# A nanobody against a DUF2384 domain-containing protein

The starting design was a nanobody that set all three CDR loops against a mostly helical face of its target, a DUF2384 domain-containing protein from Alphaproteobacteria. Every structure and binding effect described here was computed, and none was measured.

Target sequence: MITEQDEGFLNSPGAIRLRAGLNLAKRWSLGTAQVSAVLALTEDQSQRLGDTDVLADTLRPDQIERLDLLLSIHASLKTLFTEDERVYGWMRKPNGAFGGISAIKLCLRDGKEGIETVHSYLAAMVAG

Starting nanobody: QVQLQESGGGLVQAGGSLRLSCAASGRTYLILRTGWFRQAPGKEREFVAAIERFRPSTKYVDSVKGRFTISRDNSKNTVYLEMNSLKPEDTAVYYCGAARGSRRSLTDPDDVDYWGQGTQVTVSS

Predicted complex (target, then binder):
């Protein structure tokens, strides 16, 4: 017999990754609509942004890949810069490699392929 | 929304050299891989070489290794194929192909999002 005091609460690996991605989006100053766009969330999923355990169980593979790419982008930025100002501000600066728009605009406008482009750019910078 | 223009083809003697160019214009910033394919009469279009936009990564079909070199100049949005020690079996129409996104290897024509019009390479005797 399990009581409330004996209940373990287990966060799924998916919920942990999603929470990290949502915190990152907050650091990038993304609003709810922008988070939904960058992760390709449905309306039903967008309504559940406040309930990460439930939302994580609904994510499809493409959405999970977008999330993982964004986390990898953050990891690359942490490798390249020591100051939080630069780590989180880089995504907003216009960049010639992206046709003169910012990385965050590319991700929002061009979906997963935009995210992949930013990821590939930063990965190359890390590799030197 | 991306246009690819090949140039540099022509007639050359066996053992000779040619340099092909593929200039990209339009919304090129989503292109992560560019490569060359070729099609001889009566045959399917086959992969020749590919290069990644940001990484120093190249791939070649075995029959051209050591003879062909793919390179890029990102400031000009141009990819090159330097073809040396040409053989009659290299005779084909050479097509530039480009792909968006990072999941495509560009070794299969079905991976290509944008094609050029092709340039003829003819290697005599």
């Amino acid at each position: 017999m399990i009581t409330e005091q004996d209940e373990g609460f287990l966060n799924s690996p998916g919920a942990i990754r999603l929470r990290a991605g949502l915190n990152l989006a907050k650091r990038w100053s993304l609003g709810t609509a922008q988070v939904s766009a960058v992760l390709a969330l449905t309306e039903d999923q967008s309504q559940r942004l406040g309930d990460t355990d439930v939302l994580a169980d609904t994510l499809r593979p493409d959405q999970i890949e977008r999330l993982d790419l964004l986390l990898s982008i953050h990891a690359s930025l942490k490798t390249l810069f020591t100051e939080d100002e630069r780590v989180y501000g880089w995504m907003r600066k216009p960049n010639g490699a992206f046709g003169g728009i910012s990385a965050i605009k590319l991700c929002l406008r061009d979906g997963k392929e935009g995210i992949e482009t930013v990821h590939s750019y930063l990965a190359a910078m890390v590799a030197g | 929304q991306v246009q690819l223009q090949e140039s540099g083809g022509g007639l050359v003697q066996a053992g000779g050299s040619l340099r092909l160019s593929c200039a990209a214009s339009g919304r090129t910033y989503l292109i992560l891989r560019t490569g060359w394919f070729r099609q001889a009469p009566g045959k399917e279009r086959e992969f020749v070489a590919a290069i990644e936009r940001f990484r120093p990564s190249t791939k070649y079909v075995d029959s051209v290794k050591g003879r062909f070199t793919i390179s890029r100049d990102n400031s000009k949005n141009t990819v090159y194929l330097e073809m040396n020690s040409l053989k009659p079996e290299d005779t084909a129409v050479y097509y530039c192909g480009a792909a968006r996104g990072s999941r495509r290897s560009l070794t299969d024509p079905d991976d290509v999002d944008y094609w050029g019009q092709g340039t003829q390479v003819t290697v005599s005797s």

Residues are numbered sequentially along each chain, without an antibody numbering scheme.

In CDR1, Y29 lay against target F98, G99, L106 and R109 and hydrogen-bonded to R109. Binder L30 rested on target L106 and D110, and binder L32 on E116, T117 and S120. The nanobody's R27 formed a salt bridge with target D110, though it also came close to the like-charged R109.

From CDR2, R53 hydrogen-bonded to the backbone of target A97, while F54 covered target S120 and Y121. In CDR3, R100 made a salt bridge with target E113, S102 met target E116, and R103 sat near another positive charge, target K112.

At each step a script made a substitution in the nanobody, and the variant was compared with the incumbent, the best design up to that point.

## CDR3 and CDR1 on the helical face

Step 1 was S102Q in CDR3. The serine had rested against target E116 and hydrogen-bonded to it through its own backbone. The substitution likely made the nanobody a tighter binder, and the variant became the incumbent.

Glutamine kept both interactions and added hydrogen bonds to the backbone of E116 and to target H119 and S120. Its longer side chain ends in an amide that can both donate and accept, so it probably reached polar partners that serine was too short to use.

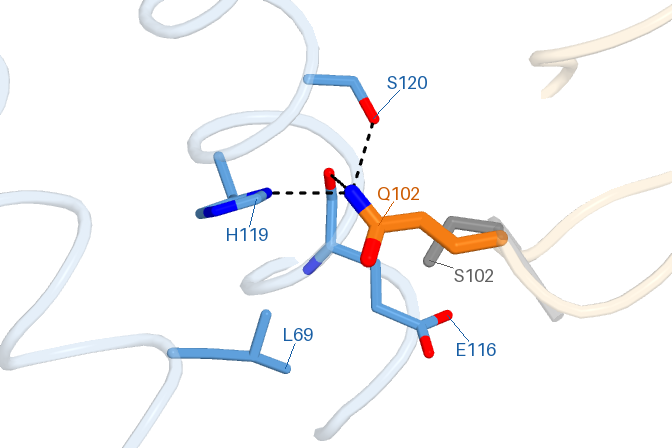
S102Q beside target E116, H119 and S120, with the old side chain in gray, the new one in orange and target residues in blue. Each close-up shows one of several predicted models, with close polar atoms joined by dashes; some don't hold up in repeat predictions, and the text doesn't count them.

Step 2 tested L30W in CDR1, where the incumbent's leucine lay against target D110. The variant was predicted to underperform the incumbent by a wide margin. It could not be placed on the target with confidence, so there were no new contacts to interpret. An indole may have been too bulky here, although one variant could not establish that.

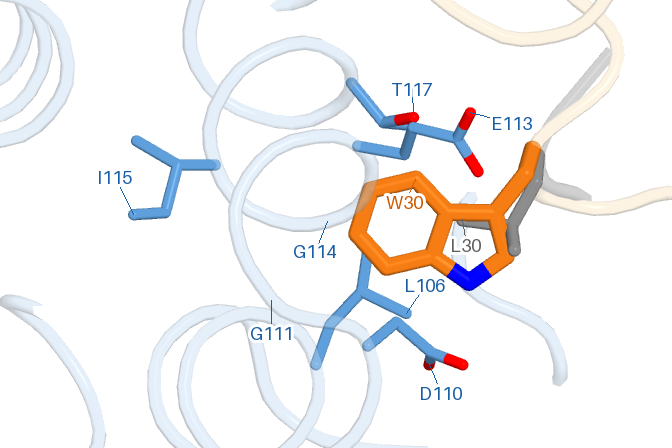
L30W overlaid on the incumbent's pose, near target L106, D110, E113 and T117.

Step 3 put a smaller side chain at the same contact with target D110, through L30V. With valine, predicted binding weakened sharply, and again no reliable pose emerged. Excess bulk could not explain both results. More likely the position needed leucine's particular reach and shape, which a short, β-branched residue would not reproduce.

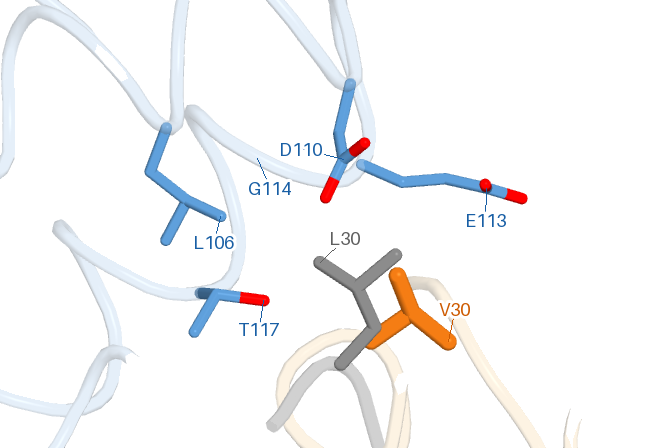
L30V near target L106, D110, G114 and T117.

Step 4 returned to CDR3 with G101I, replacing a glycine that only grazed target E113 and E116. This greatly weakened the expected affinity and left the binding mode unresolved. Glycine's sparse contacts did not explain so large an effect. It sat between R100 and Q102, however, and may have allowed a close approach or a backbone conformation that both neighbors needed.

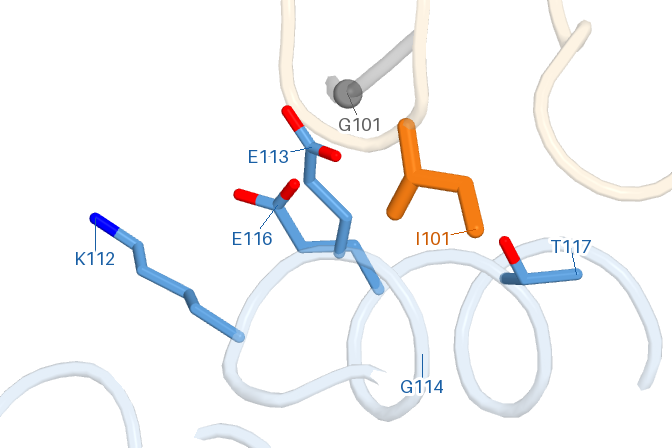
G101I superimposed on the incumbent's pose, with target K112, E113, E116 and T117.

Step 5, G101R, placed a positive charge where the glycine had brushed the acidic target residues E113 and E116. Following the substitution, modelled binding was much reduced, and no convincing complex was found. Any attraction to the glutamates was apparently not enough. Since a hydrophobic and a charged residue had fared alike, the likelier problem was having a side chain there at all.

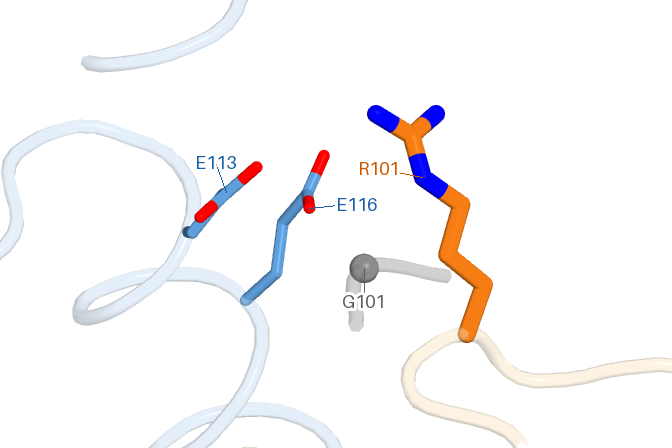
G101R alongside target E113 and E116.

## The CDR1 edge near F98

Step 6 was Y29V. The tyrosine had spread over target F98, G99, L106 and R109, with a hydrogen bond to R109. The computed effect was favorable for binding, and V29 joined Q102 in the incumbent.

Valine retained only the packing against F98 and L106, so the design improved while giving up contacts, including a hydrogen bond. A compact nonpolar group may have fitted that hydrophobic patch more comfortably than the aromatic ring, though the contacts alone did not account for the gain.

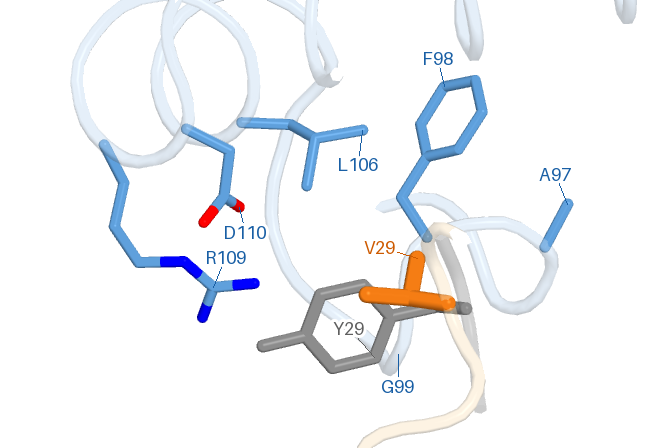
Y29V with target F98, G99, L106 and R109.

Step 7, V29L, lengthened the side chain that now touched target F98 and L106. This likely made the nanobody a far looser binder, and its position on the target became uncertain. Hydrophobicity alone was evidently insufficient. Nor was there a simple size limit, because the larger tyrosine had supported a pose. Valine's branching close to the backbone may have suited the patch or the loop in a way leucine's shape did not.

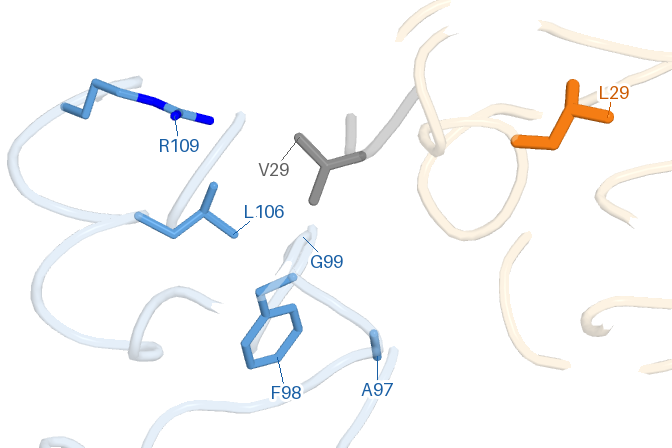
V29L laid over the incumbent's pose, near target F98, L106 and R109.

## The surface around S120

Step 8 introduced F54P in CDR2, where the phenylalanine had lain across target S120 and Y121. In the prediction, the variant fell far short of the incumbent and had no dependable pose. Proline removed a broad aromatic surface and also constrained the backbone, and either change could have been responsible.

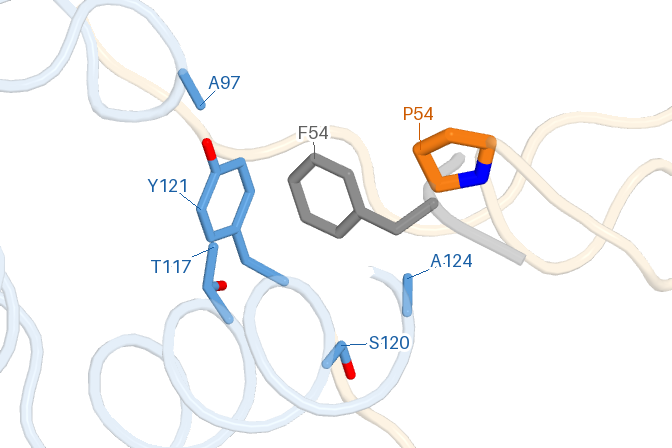
F54P overlaid on the incumbent's pose, facing target S120, Y121 and A124.

Step 9 was L32A, which shortened the CDR1 leucine resting on target T117 and S120. With alanine, expected binding dropped steeply, and the complex could not be modelled with confidence. Small polar residues on a helix still offer carbon surface to pack against. Leucine probably covered that surface, whereas a lone methyl group would have left a gap.

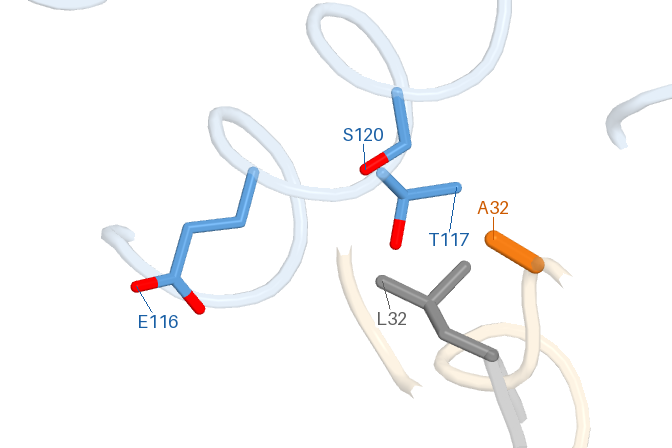
L32A opposite target E116, T117 and S120.

Step 10 tried R55L in CDR2, at an arginine that made only glancing contact with target A124. This left predicted affinity about where it was, and the incumbent kept R55.

The leucine packed against target A123 and A124, a reasonable match of nonpolar groups. Elsewhere, though, binder Q102 lost its hydrogen bonds to the backbone of target E116 and to S120. The local gain and the more distant loss may have cancelled.

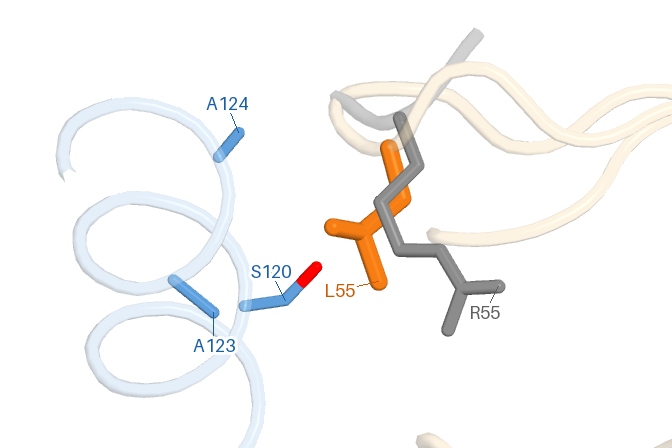
R55L next to target S120, A123 and A124.

Step 11, F54S, revisited the ring that covered target S120 and Y121. After this substitution, computed binding was greatly diminished, with no trustworthy placement of the nanobody. Serine does not restrict the backbone as proline does, so the simplest reading of both variants was that the large hydrophobic ring itself mattered.

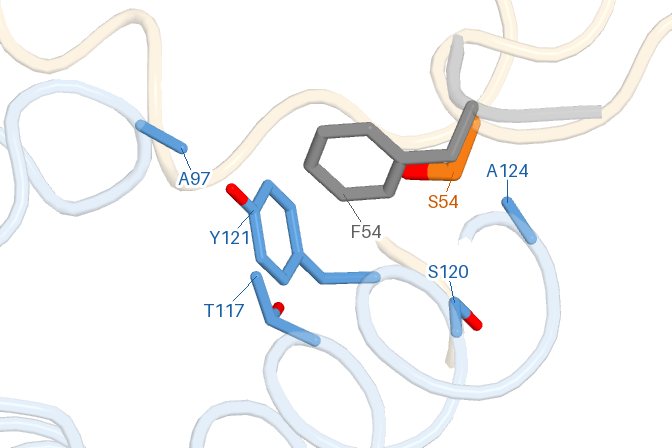
F54S superimposed on the incumbent's pose, with target T117, S120, Y121 and A124.

## The surface around D110 and E116

Step 12 applied G101R to the incumbent that now carried V29, with the glycine still just touching target E113 and E116. The modelled effect was strongly unfavorable, and once more no credible pose was obtained. The change in CDR1 had evidently not made this CDR3 position any more tolerant.

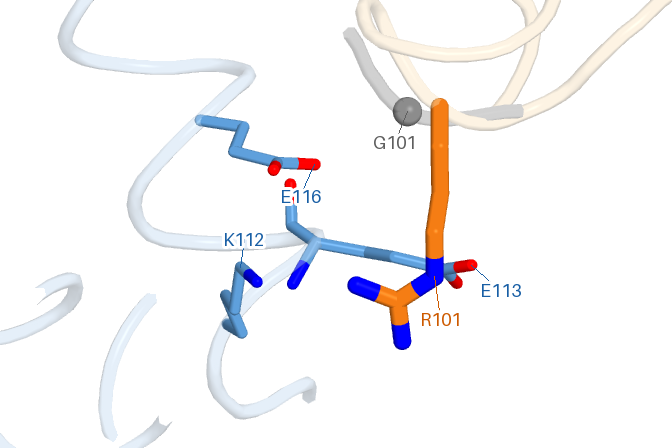
G101R laid over the incumbent's pose, near target K112, E113 and E116.

Step 13 was L30I, which exchanged the leucine on target D110 for its isomer. Isoleucine likely made the nanobody a much looser binder, and it yielded no well-defined complex. The two residues share a volume and have similar hydrophobicity, so the result pointed to shape, with branching at the β-carbon perhaps disturbing the fit or the CDR1 backbone.

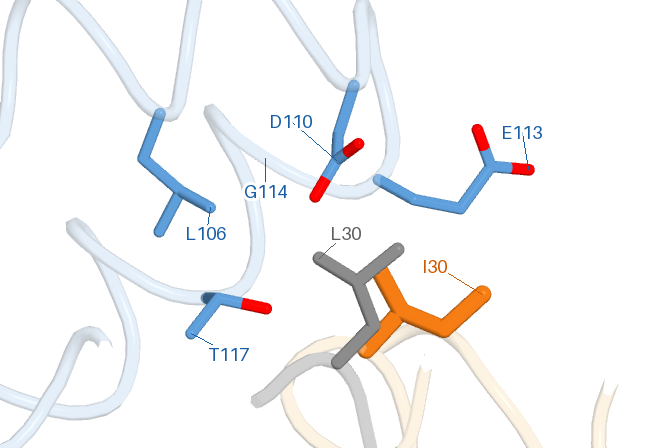
L30I beside target L106, D110, G114 and T117.

Step 14 tested Q102P. The glutamine had packed on target E116 and hydrogen-bonded with E116, H119 and S120. The proline variant was predicted to perform far worse than the incumbent.

A pose was still obtained, in which proline touched E116 but made none of the hydrogen bonds. It has neither a backbone NH nor a polar side chain, which probably explained the loss. Binder R103 gained a salt bridge with target E65, but that did not compensate.

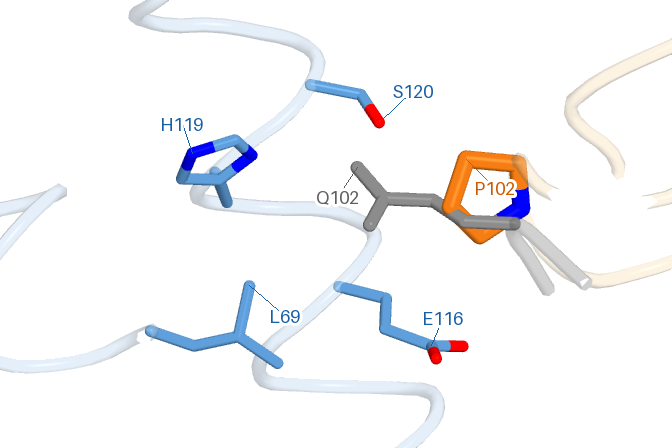
Q102P with target L69, E116, H119 and S120.

Step 15, L30G, removed the side chain that leaned on target D110. With glycine, predicted binding weakened severely, and the pose was again indeterminate. Lost packing and a more flexible loop could both have contributed. Larger, smaller and isomeric replacements had all fared badly, suggesting a specific need for leucine that its modest contact with D110 did not fully explain.

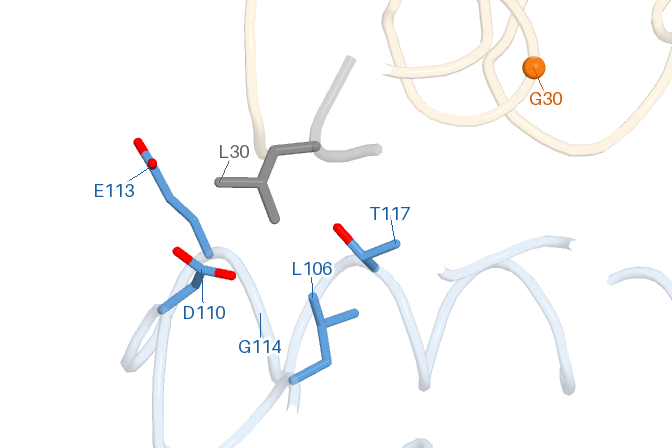
L30G overlaid on the incumbent's pose, near target L106, D110, G114 and T117.

## The interface as a whole

The best design overall carried Y29V/S102Q. It was predicted to bind far better than the starting nanobody, although its modelled interface was only moderately certain.

Final nanobody: QVQLQESGGGLVQAGGSLRLSCAASGRTVLILRTGWFRQAPGKEREFVAAIERFRPSTKYVDSVKGRFTISRDNSKNTVYLEMNSLKPEDTAVYYCGAARGQRRSLTDPDDVDYWGQGTQVTVSS

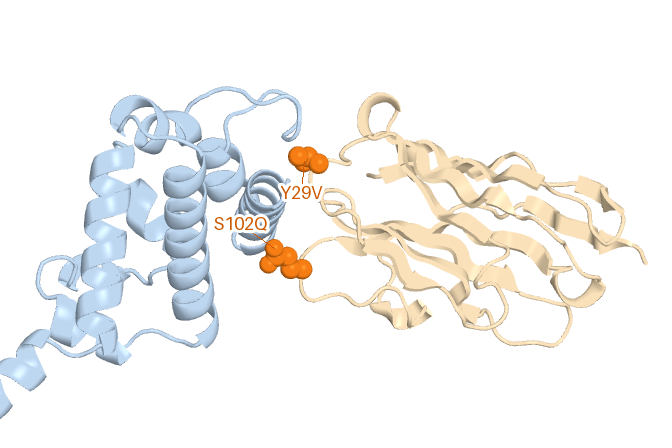
The final complex, with the target in pale blue, the nanobody in pale orange and the Y29V/S102Q side chains as orange spheres.

The predictions favored a binder that combined closely fitted nonpolar side chains with a polar anchor in CDR3. The nonpolar set comprised a compact valine at 29 for target F98 and L106, leucine at 30 against D110, leucine at 32 over T117 and S120, and an aromatic ring at 54 on S120 and Y121. The anchor was glutamine at 102, hydrogen-bonding with target E116, H119 and S120, next to a glycine at 101. Binder R53 and R100 kept their bonds to the target A97 backbone and E113, but neither was varied, so their importance remained untested.

The models argued against adding a side chain at 101, putting proline at 102, trimming 32 or 54, and assuming that similar aliphatic residues were interchangeable at 29 or 30. Position 55 accepted leucine without a net predicted gain. On this surface, the shape of a side chain appeared to count for more than how many neighbors it touched.